The binder covers a patch of the DUF488 domain-containing protein from Agathobacter rectalis where loops meet a short helical stretch, mixing aromatic side chains with many charged ones. The binder is a 71-residue minibinder that lays two helices against this surface. All structures and binding effects described here come from computer prediction, not from experiments.

Target: MALKEIKTGYFAKTKVYSDNGYRPYSISRITPKGCKCGEIKDLAPSWELLKGYKNGMITSGDYTSKYWQMLSSKDVEILLKEKLITLTPEEKGIVLLCYEKNPEDCHRSILASYCNQKFNMKIEEYDLQKDKNINKDEDKDEYEQIELDL

Starting binder: QEASAEEMMAMKDEMLDEIISEKMDKLMEEFEEQMNGNVDPEMKYEFQANHMDEVLDEGEAELEEIMAAAQ

A model of the two together, with the target as the first chain:
Amino acid sequence: MALKEIKTGYFAKTKVYSDNGYRPYSISRITPKGCKCGEIKDLAPSWELLKGYKNGMITSGDYTSKYWQMLSSKDVEILLKEKLITLTPEEKGIVLLCYEKNPEDCHRSILASYCNQKFNMKIEEYDLQKDKNINKDEDKDEYEQIELDL
Amino acid sequence: QEASAEEMMAMKDEMLDEIISEKMDKLMEEFEEQMNGNVDPEMKYEFQANHMDEVLDEGEAELEEIMAAAQ
């Protein structure tokens, strides 16, 4: 499993992730219709937890603690590694998706922290600016370089 | 009747998944019709994200009716 990456991201950028070698997986209760991604629904928070947070009935700290407890009751490491072993040699990793653009507004950042702390993983939010700057600045050169090398 | 509390909550979540998914699908169809099909994937996903709280409230109300009718 060395060399395969796990990133977090959001549904609106699913095509960007897949085009850049990251197989997308939804970790939300509901995956958008037509989204070309898999699902790891065991990693989604319960609807009760989501409602409690969104309605202001629990704090963000309570939400984090309760979601963390949910993760500790599951084989999270196995759930993720099972997806990694299905990747082709050309794929760089997987990306775990939910709706919110800002990762701090949804559970994907909590999941990343959990896995990094418990399993010494290096899960981080997909850096759209880095890939965009690389693609924009070298879009023509990168294409020409790749085609000329082949 | 051997379902644990955790299994019962998972069953409720699965029922809500279906209810909410259907409500969101109908809402998306109306949105796409209003836009004459001029909706790209980012618009779809942002629309769904922006309306999830509303659809969740409606879905829970429907689940309560279903659960009450099953009593």

Each mutant changes the binder and is compared with the working design, the best one so far.

## Mutant 1

Binder Asp17, in the first helix, forms salt bridges with target Arg29 and Lys41 and a hydrogen bond to Trp47. What does leucine in place of Asp17 do to predicted affinity?

Result: It reduces it sharply. No reliable pose emerges, probably because leucine offers neither the charge nor the hydrogen-bond acceptor this site uses.

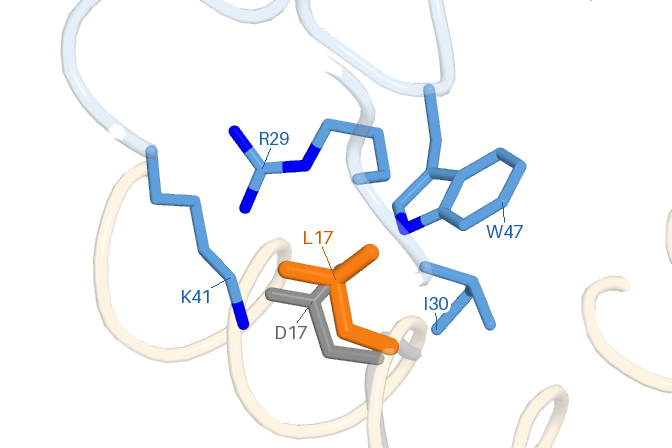
Leucine in place of Asp17, overlaid on the earlier pose near target Arg29, Lys41 and Trp47, with the old side chain gray, the new orange and target residues blue. The close-ups each come from a single predicted structure, whose polar contacts are dashed; the discussion ignores those that don't recur across predictions.

## Mutant 2

Binder Asp17 holds the same partners, while Asp53, in the second helix, pairs with target Lys54. What is the binding verdict on phenylalanine in place of Asp17 and glutamate in place of Asp53?

Result: Unfavorable, with much weaker predicted binding. The model cannot place the binder confidently. Glutamate preserves its position's charge, so losing Asp17 is the likelier cause.

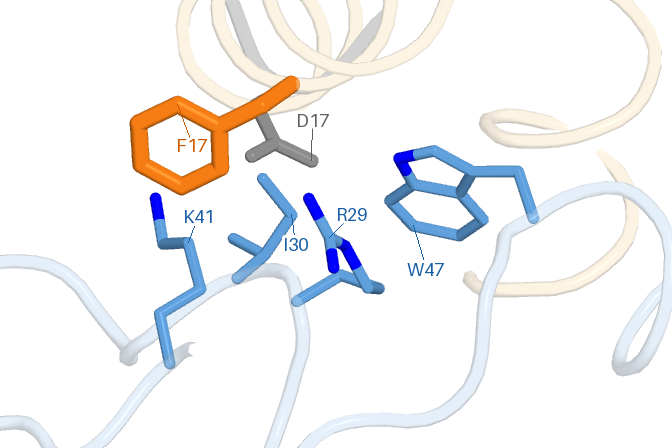
Phenylalanine in place of Asp17, overlaid on the earlier pose near target Arg29, Lys41 and Trp47.

## Mutant 3

Binder Glu6 has no steady partner, Ala49 touches target Tyr99, and Glu60 pairs with Lys51. Do leucine in place of Glu6, arginine in place of Ala49 and leucine in place of Glu60 strengthen binding?

Result: No, predicted binding stays about the same. Leu6 remains uninvolved, Arg49 touches target Tyr99, and Leu60 meets Lys51 without a salt bridge. Tyr99 gains a hydrogen bond from binder Gln48 but loses Met52, so gains and losses may cancel.

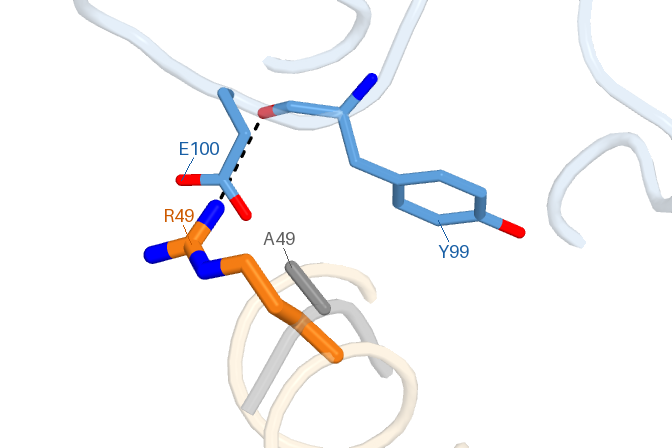
Arginine in place of Ala49, with target Tyr99 and Glu100.

## Mutant 4

Binder Ala49 rests against target Tyr99. What verdict would you give asparagine in place of Ala49?

Result: Favorable; predicted binding rises greatly, and this becomes the working design. Asn49 keeps the Tyr99 contact and hydrogen-bonds to target Glu100, while binder Tyr45 and Gln48 also engage Tyr99. A compact, neutral hydrogen-bond donor seems well suited to this acidic neighbor.

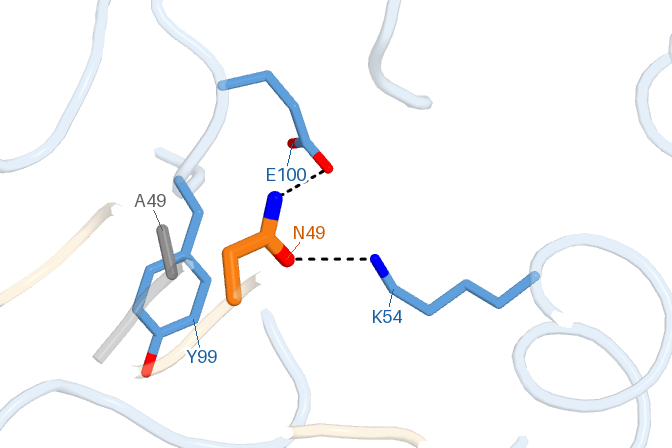
Asparagine in place of Ala49, with target Lys54, Tyr99 and Glu100.

## Mutant 5

Binder Asp13 touches target Arg29, Ser46 and Trp47, hydrogen-bonding to the last one's backbone. Binder Asp53 touches target Lys54, and Val55 has no steady partner. How do glutamine in place of Asp13, methionine in place of Asp53 and alanine in place of Val55 affect affinity?

Result: They raise predicted affinity, and all are carried forward. Gln13 keeps the backbone bond but leaves target Arg29, Met53 lies against Lys54, and Ala55 stays uninvolved. Binder Gln48 lets go of Tyr99. These contacts do not explain the gain.

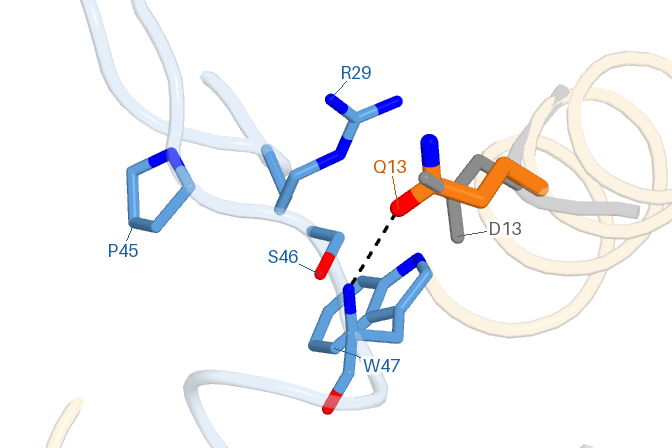
Glutamine in place of Asp13, with target Arg29, Ser46 and Trp47.

## Mutant 6

Binder Glu42 hydrogen-bonds to target Tyr10 and touches Ala12, while Met53 lies against Lys54. What is the verdict on lysine in place of Glu42 and lysine in place of Met53?

Result: Unfavorable: predicted binding is far weaker, with no dependable pose. The new positive charges would sit near target Lys13 and Lys54, so repulsion at either site is plausible.

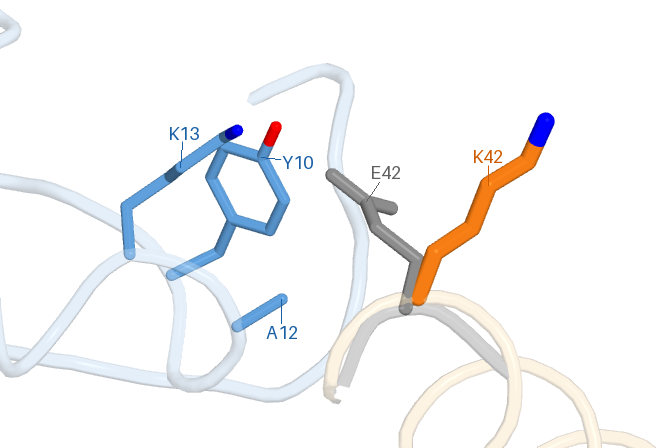
Lysine in place of Glu42, overlaid on the earlier pose near target Tyr10, Ala12 and Lys13.

## Mutant 7

Binder Ser21 grazes target Ile30, Asp57 grazes Lys51, and Glu60 forms a salt bridge with Lys51. Do glutamine in place of Ser21, phenylalanine in place of Asp57 and aspartate in place of Glu60 strengthen binding?

Result: No, predicted binding gets much weaker. Gln21 meets target Ile30 and Phe57 meets Lys54 and Asn55, but the shorter Asp60 loses Lys51, and binder Asp25 leaves Lys33. Mutant 3 tolerated losing the Lys51 salt bridge, so that alone is an unlikely explanation.

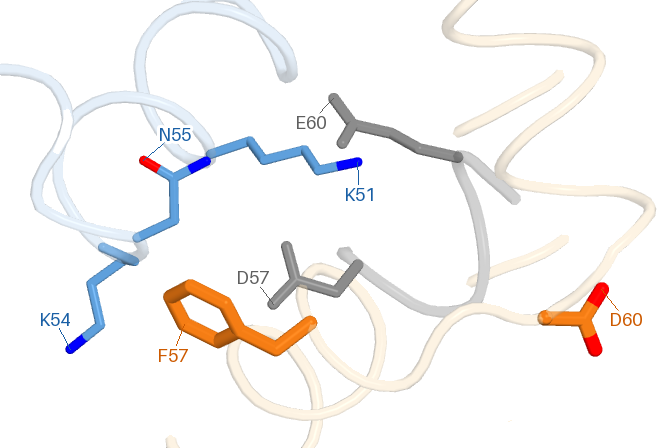
Phenylalanine in place of Asp57 and aspartate in place of Glu60, with the old binder overlaid on the new pose near target Lys51, Lys54 and Asn55.

## Mutant 8

Binder Met53 lies against target Lys54. What verdict would you give phenylalanine in place of Met53?

Result: Unfavorable; predicted binding drops steeply. Phe53 still touches target Lys54, but binder Tyr45 loses Tyr99. A rigid ring may shift the helix where flexible methionine adapts.

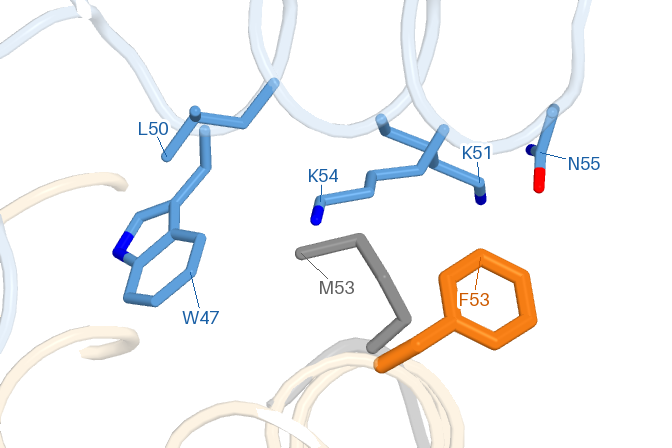
Phenylalanine in place of Met53, with target Trp47, Lys51 and Lys54.

## Mutant 9

Binder Asn49 touches target Tyr99 and hydrogen-bonds to Glu100. What does aspartate in place of Asn49 do to affinity?

Result: It reduces predicted affinity. Asp49 keeps target Tyr99 and gains a salt bridge with Lys54, but binder Tyr45 loses Tyr99. The hydrogen bond to Glu100 gives way to like charges close together, which probably outweighs the new bridge.

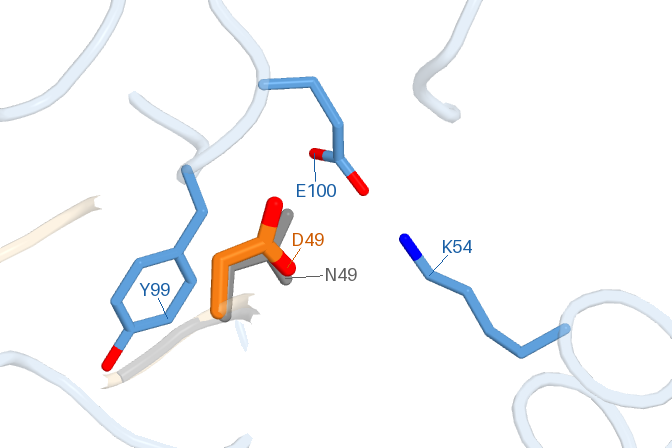
Aspartate in place of Asn49, with target Lys54, Tyr99 and Glu100.

## Mutant 10

Binder Ser21 only brushes target Ile30, as Gln48 does Pro32 and Tyr99. What is the binding verdict on lysine in place of Ser21 and leucine in place of Gln48?

Result: Favorable, with stronger predicted binding; both join the working design. Lys21 lies along target Ile30 and hydrogen-bonds to the Thr31 backbone, while Leu48 settles against Pro32 and Tyr99. Binder Met24 and Met28 gain contact with this loop, though Tyr45 loses Tyr99 and Met52 loses Ile30. Fuller coverage of the loop probably helps, but the credit cannot be divided.

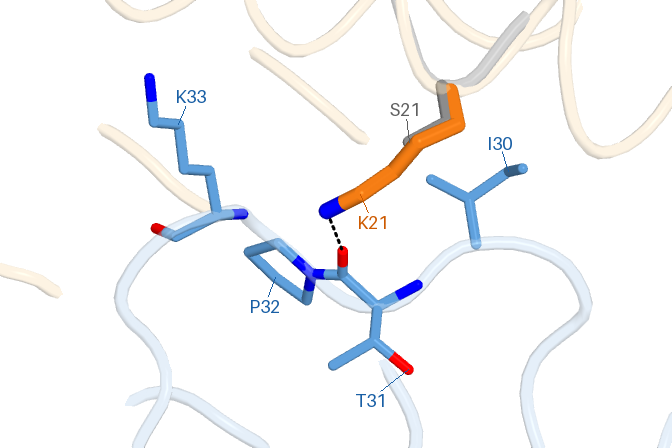
Lysine in place of Ser21, with target Ile30, Thr31, Pro32 and Lys33.

## Mutant 11

Binder Leu16 touches target Trp47, Met24 touches Ile30, and Asp25 touches Lys33. Do isoleucine in place of Leu16, valine in place of Met24 and glutamine in place of Asp25 strengthen binding?

Result: No, predicted binding is far weaker. Each keeps its partner, but binder Lys21 loses its bond to target Thr31, and Met28 and Glu29 leave Lys33. Beta-branched residues suit helices less well, and removing an acid may also loosen the hold on Lys33.

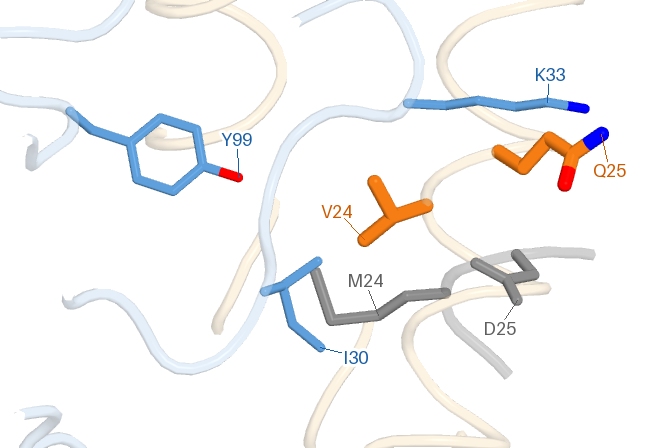
Valine in place of Met24 and glutamine in place of Asp25, with target Ile30, Lys33 and Tyr99.

## Mutant 12

Binder Asp17 engages target Arg29, Lys41 and Trp47; Asp25 touches Lys33; and Glu42 meets Tyr10, Ala12 and Lys13. What verdict would you give phenylalanine in place of Asp17, asparagine in place of Asp25 and leucine in place of Glu42?

Result: Unfavorable; predicted binding falls sharply, and the pose is uncertain. Every change removes an acid facing a basic residue, and mutant 1 suggests that losing Asp17 could suffice.

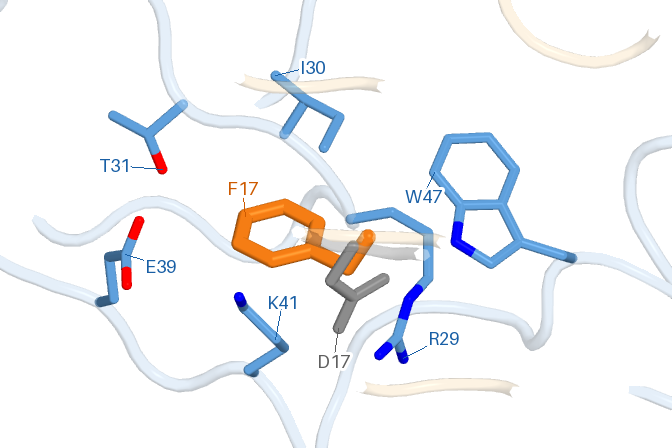
Phenylalanine in place of Asp17, overlaid on the earlier pose near target Arg29, Ile30, Lys41 and Trp47.

## Mutant 13

Binder Ile20 touches target Ile30 and Trp47, and Met28 touches Lys33. What do tryptophan in place of Ile20 and tyrosine in place of Met28 do to affinity?

Result: They lower predicted affinity. Trp20 keeps target Ile30 but trades Trp47 for Leu50, and Tyr28 has no steady partner. Binder Lys44 and Tyr45 gain contacts, but Gln13 loses its hold, including the backbone bond. The large ring at position 20 may displace the first helix.

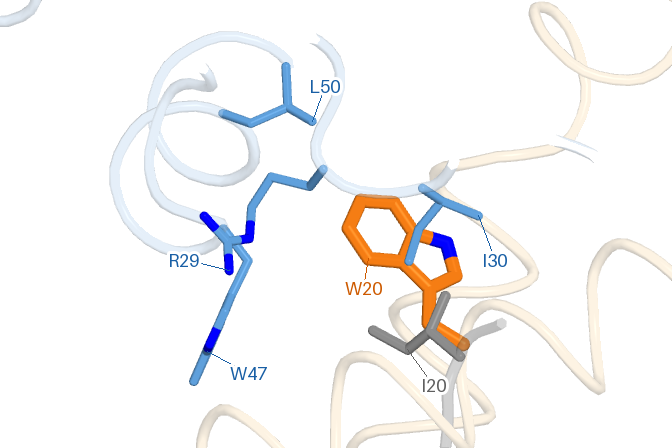
Tryptophan in place of Ile20, with target Ile30, Trp47 and Leu50.

## Mutant 14

Binder Leu16 touches target Trp47, Leu48 touches Pro32 and Tyr99, and Asp57 grazes Lys51. What is the verdict on lysine in place of Leu16, methionine in place of Leu48 and isoleucine in place of Asp57?

Result: Unfavorable, with much weaker predicted binding. Lys16 keeps target Trp47 and pairs with Glu48, Met48 keeps its partners, and Ile57 has none. Binder Gln13 loses its backbone bond and Met28 leaves Lys33. A charge at position 16 may disturb the packing around Trp47, though no change is isolated.

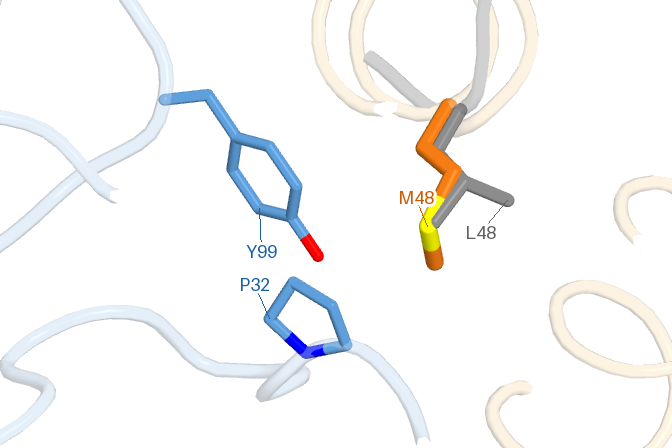
Methionine in place of Leu48, with target Pro32 and Tyr99.

## Mutant 15

Binder Ile20 touches target Ile30 and Trp47, while Asn50 has no steady partner. Do valine in place of Ile20 and aspartate in place of Asn50 strengthen binding?

Result: No, predicted binding is about level, so the working design stays. Val20 keeps the same partners and Asp50 stays uninvolved. A slightly smaller aliphatic side chain apparently serves here.

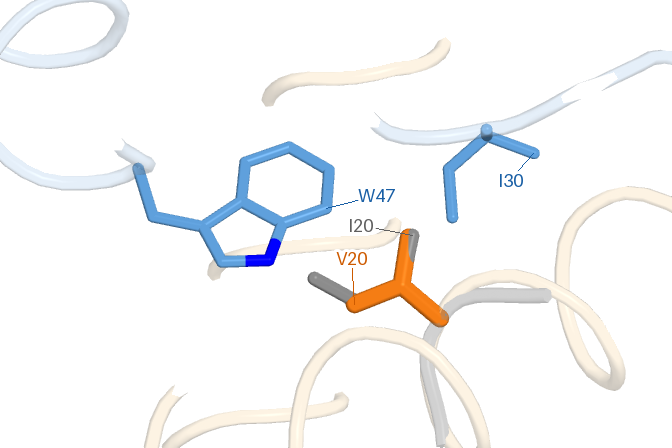
Valine in place of Ile20, with target Ile30 and Trp47.

## Mutant 16

Binder Leu16 touches target Trp47, Asp25 touches Lys33, and Leu48 touches Pro32 and Tyr99. What verdict would you give tyrosine in place of Leu16, glutamine in place of Asp25 and tryptophan in place of Leu48?

Result: Unfavorable; predicted binding goes far down. All keep their partners, and Trp48 also reaches target Ile30. Despite new contacts elsewhere, binder Ile20 loses Ile30 and Lys21 loses its bond to Thr31. The bulkier rings may crowd out established contacts.

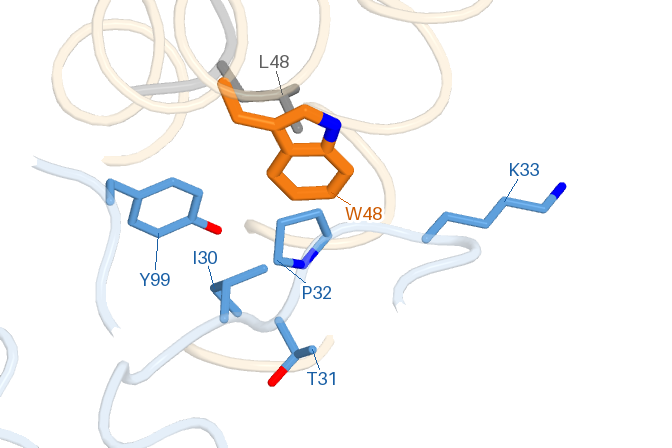
Tryptophan in place of Leu48, with target Ile30, Pro32 and Tyr99.

## What this target wants

The best design is mutant 10, which combines Gln13, Lys21, Leu48, Asn49, Met53 and Ala55. It has a confidently modelled interface and is predicted to bind far better than the start.

Final binder: QEASAEEMMAMKQEMLDEIIKEKMDKLMEEFEEQMNGNVDPEMKYEFLNNHMMEALDEGEAELEEIMAAAQ

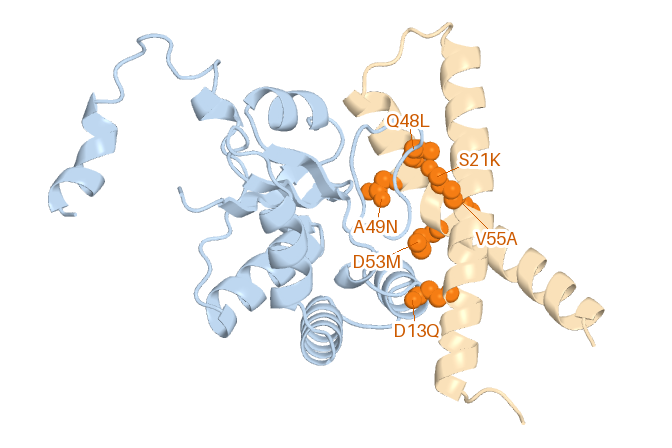
The final complex, with the target pale blue, the binder pale orange and side chains that differ from the start as orange spheres.

The predictions most clearly favor aspartate at binder position 17, facing target Arg29, Lys41 and Trp47, and asparagine at 49, donating a hydrogen bond to target Glu100. With less certainty, since these positions changed only alongside others, they favor acids at 25 and 42 near target lysines, and Gln13 and Lys21 bonding to the target backbone.

Around target Trp47, Ile30, Pro32 and Tyr99, they favor moderately sized hydrophobic side chains: leucine at 16 and 48, isoleucine or valine at 20, and methionine at 24. Binder Tyr45, Met52 and Leu56 add to this packing but were never varied. Flexible methionine at 53 suits target Lys54.

The predictions disfavor hydrophobic replacements for Asp17, an acid at 49 and phenylalanine at 53. More tentatively, they disfavor lysines facing the target's own and large rings at 16, 20 and 48.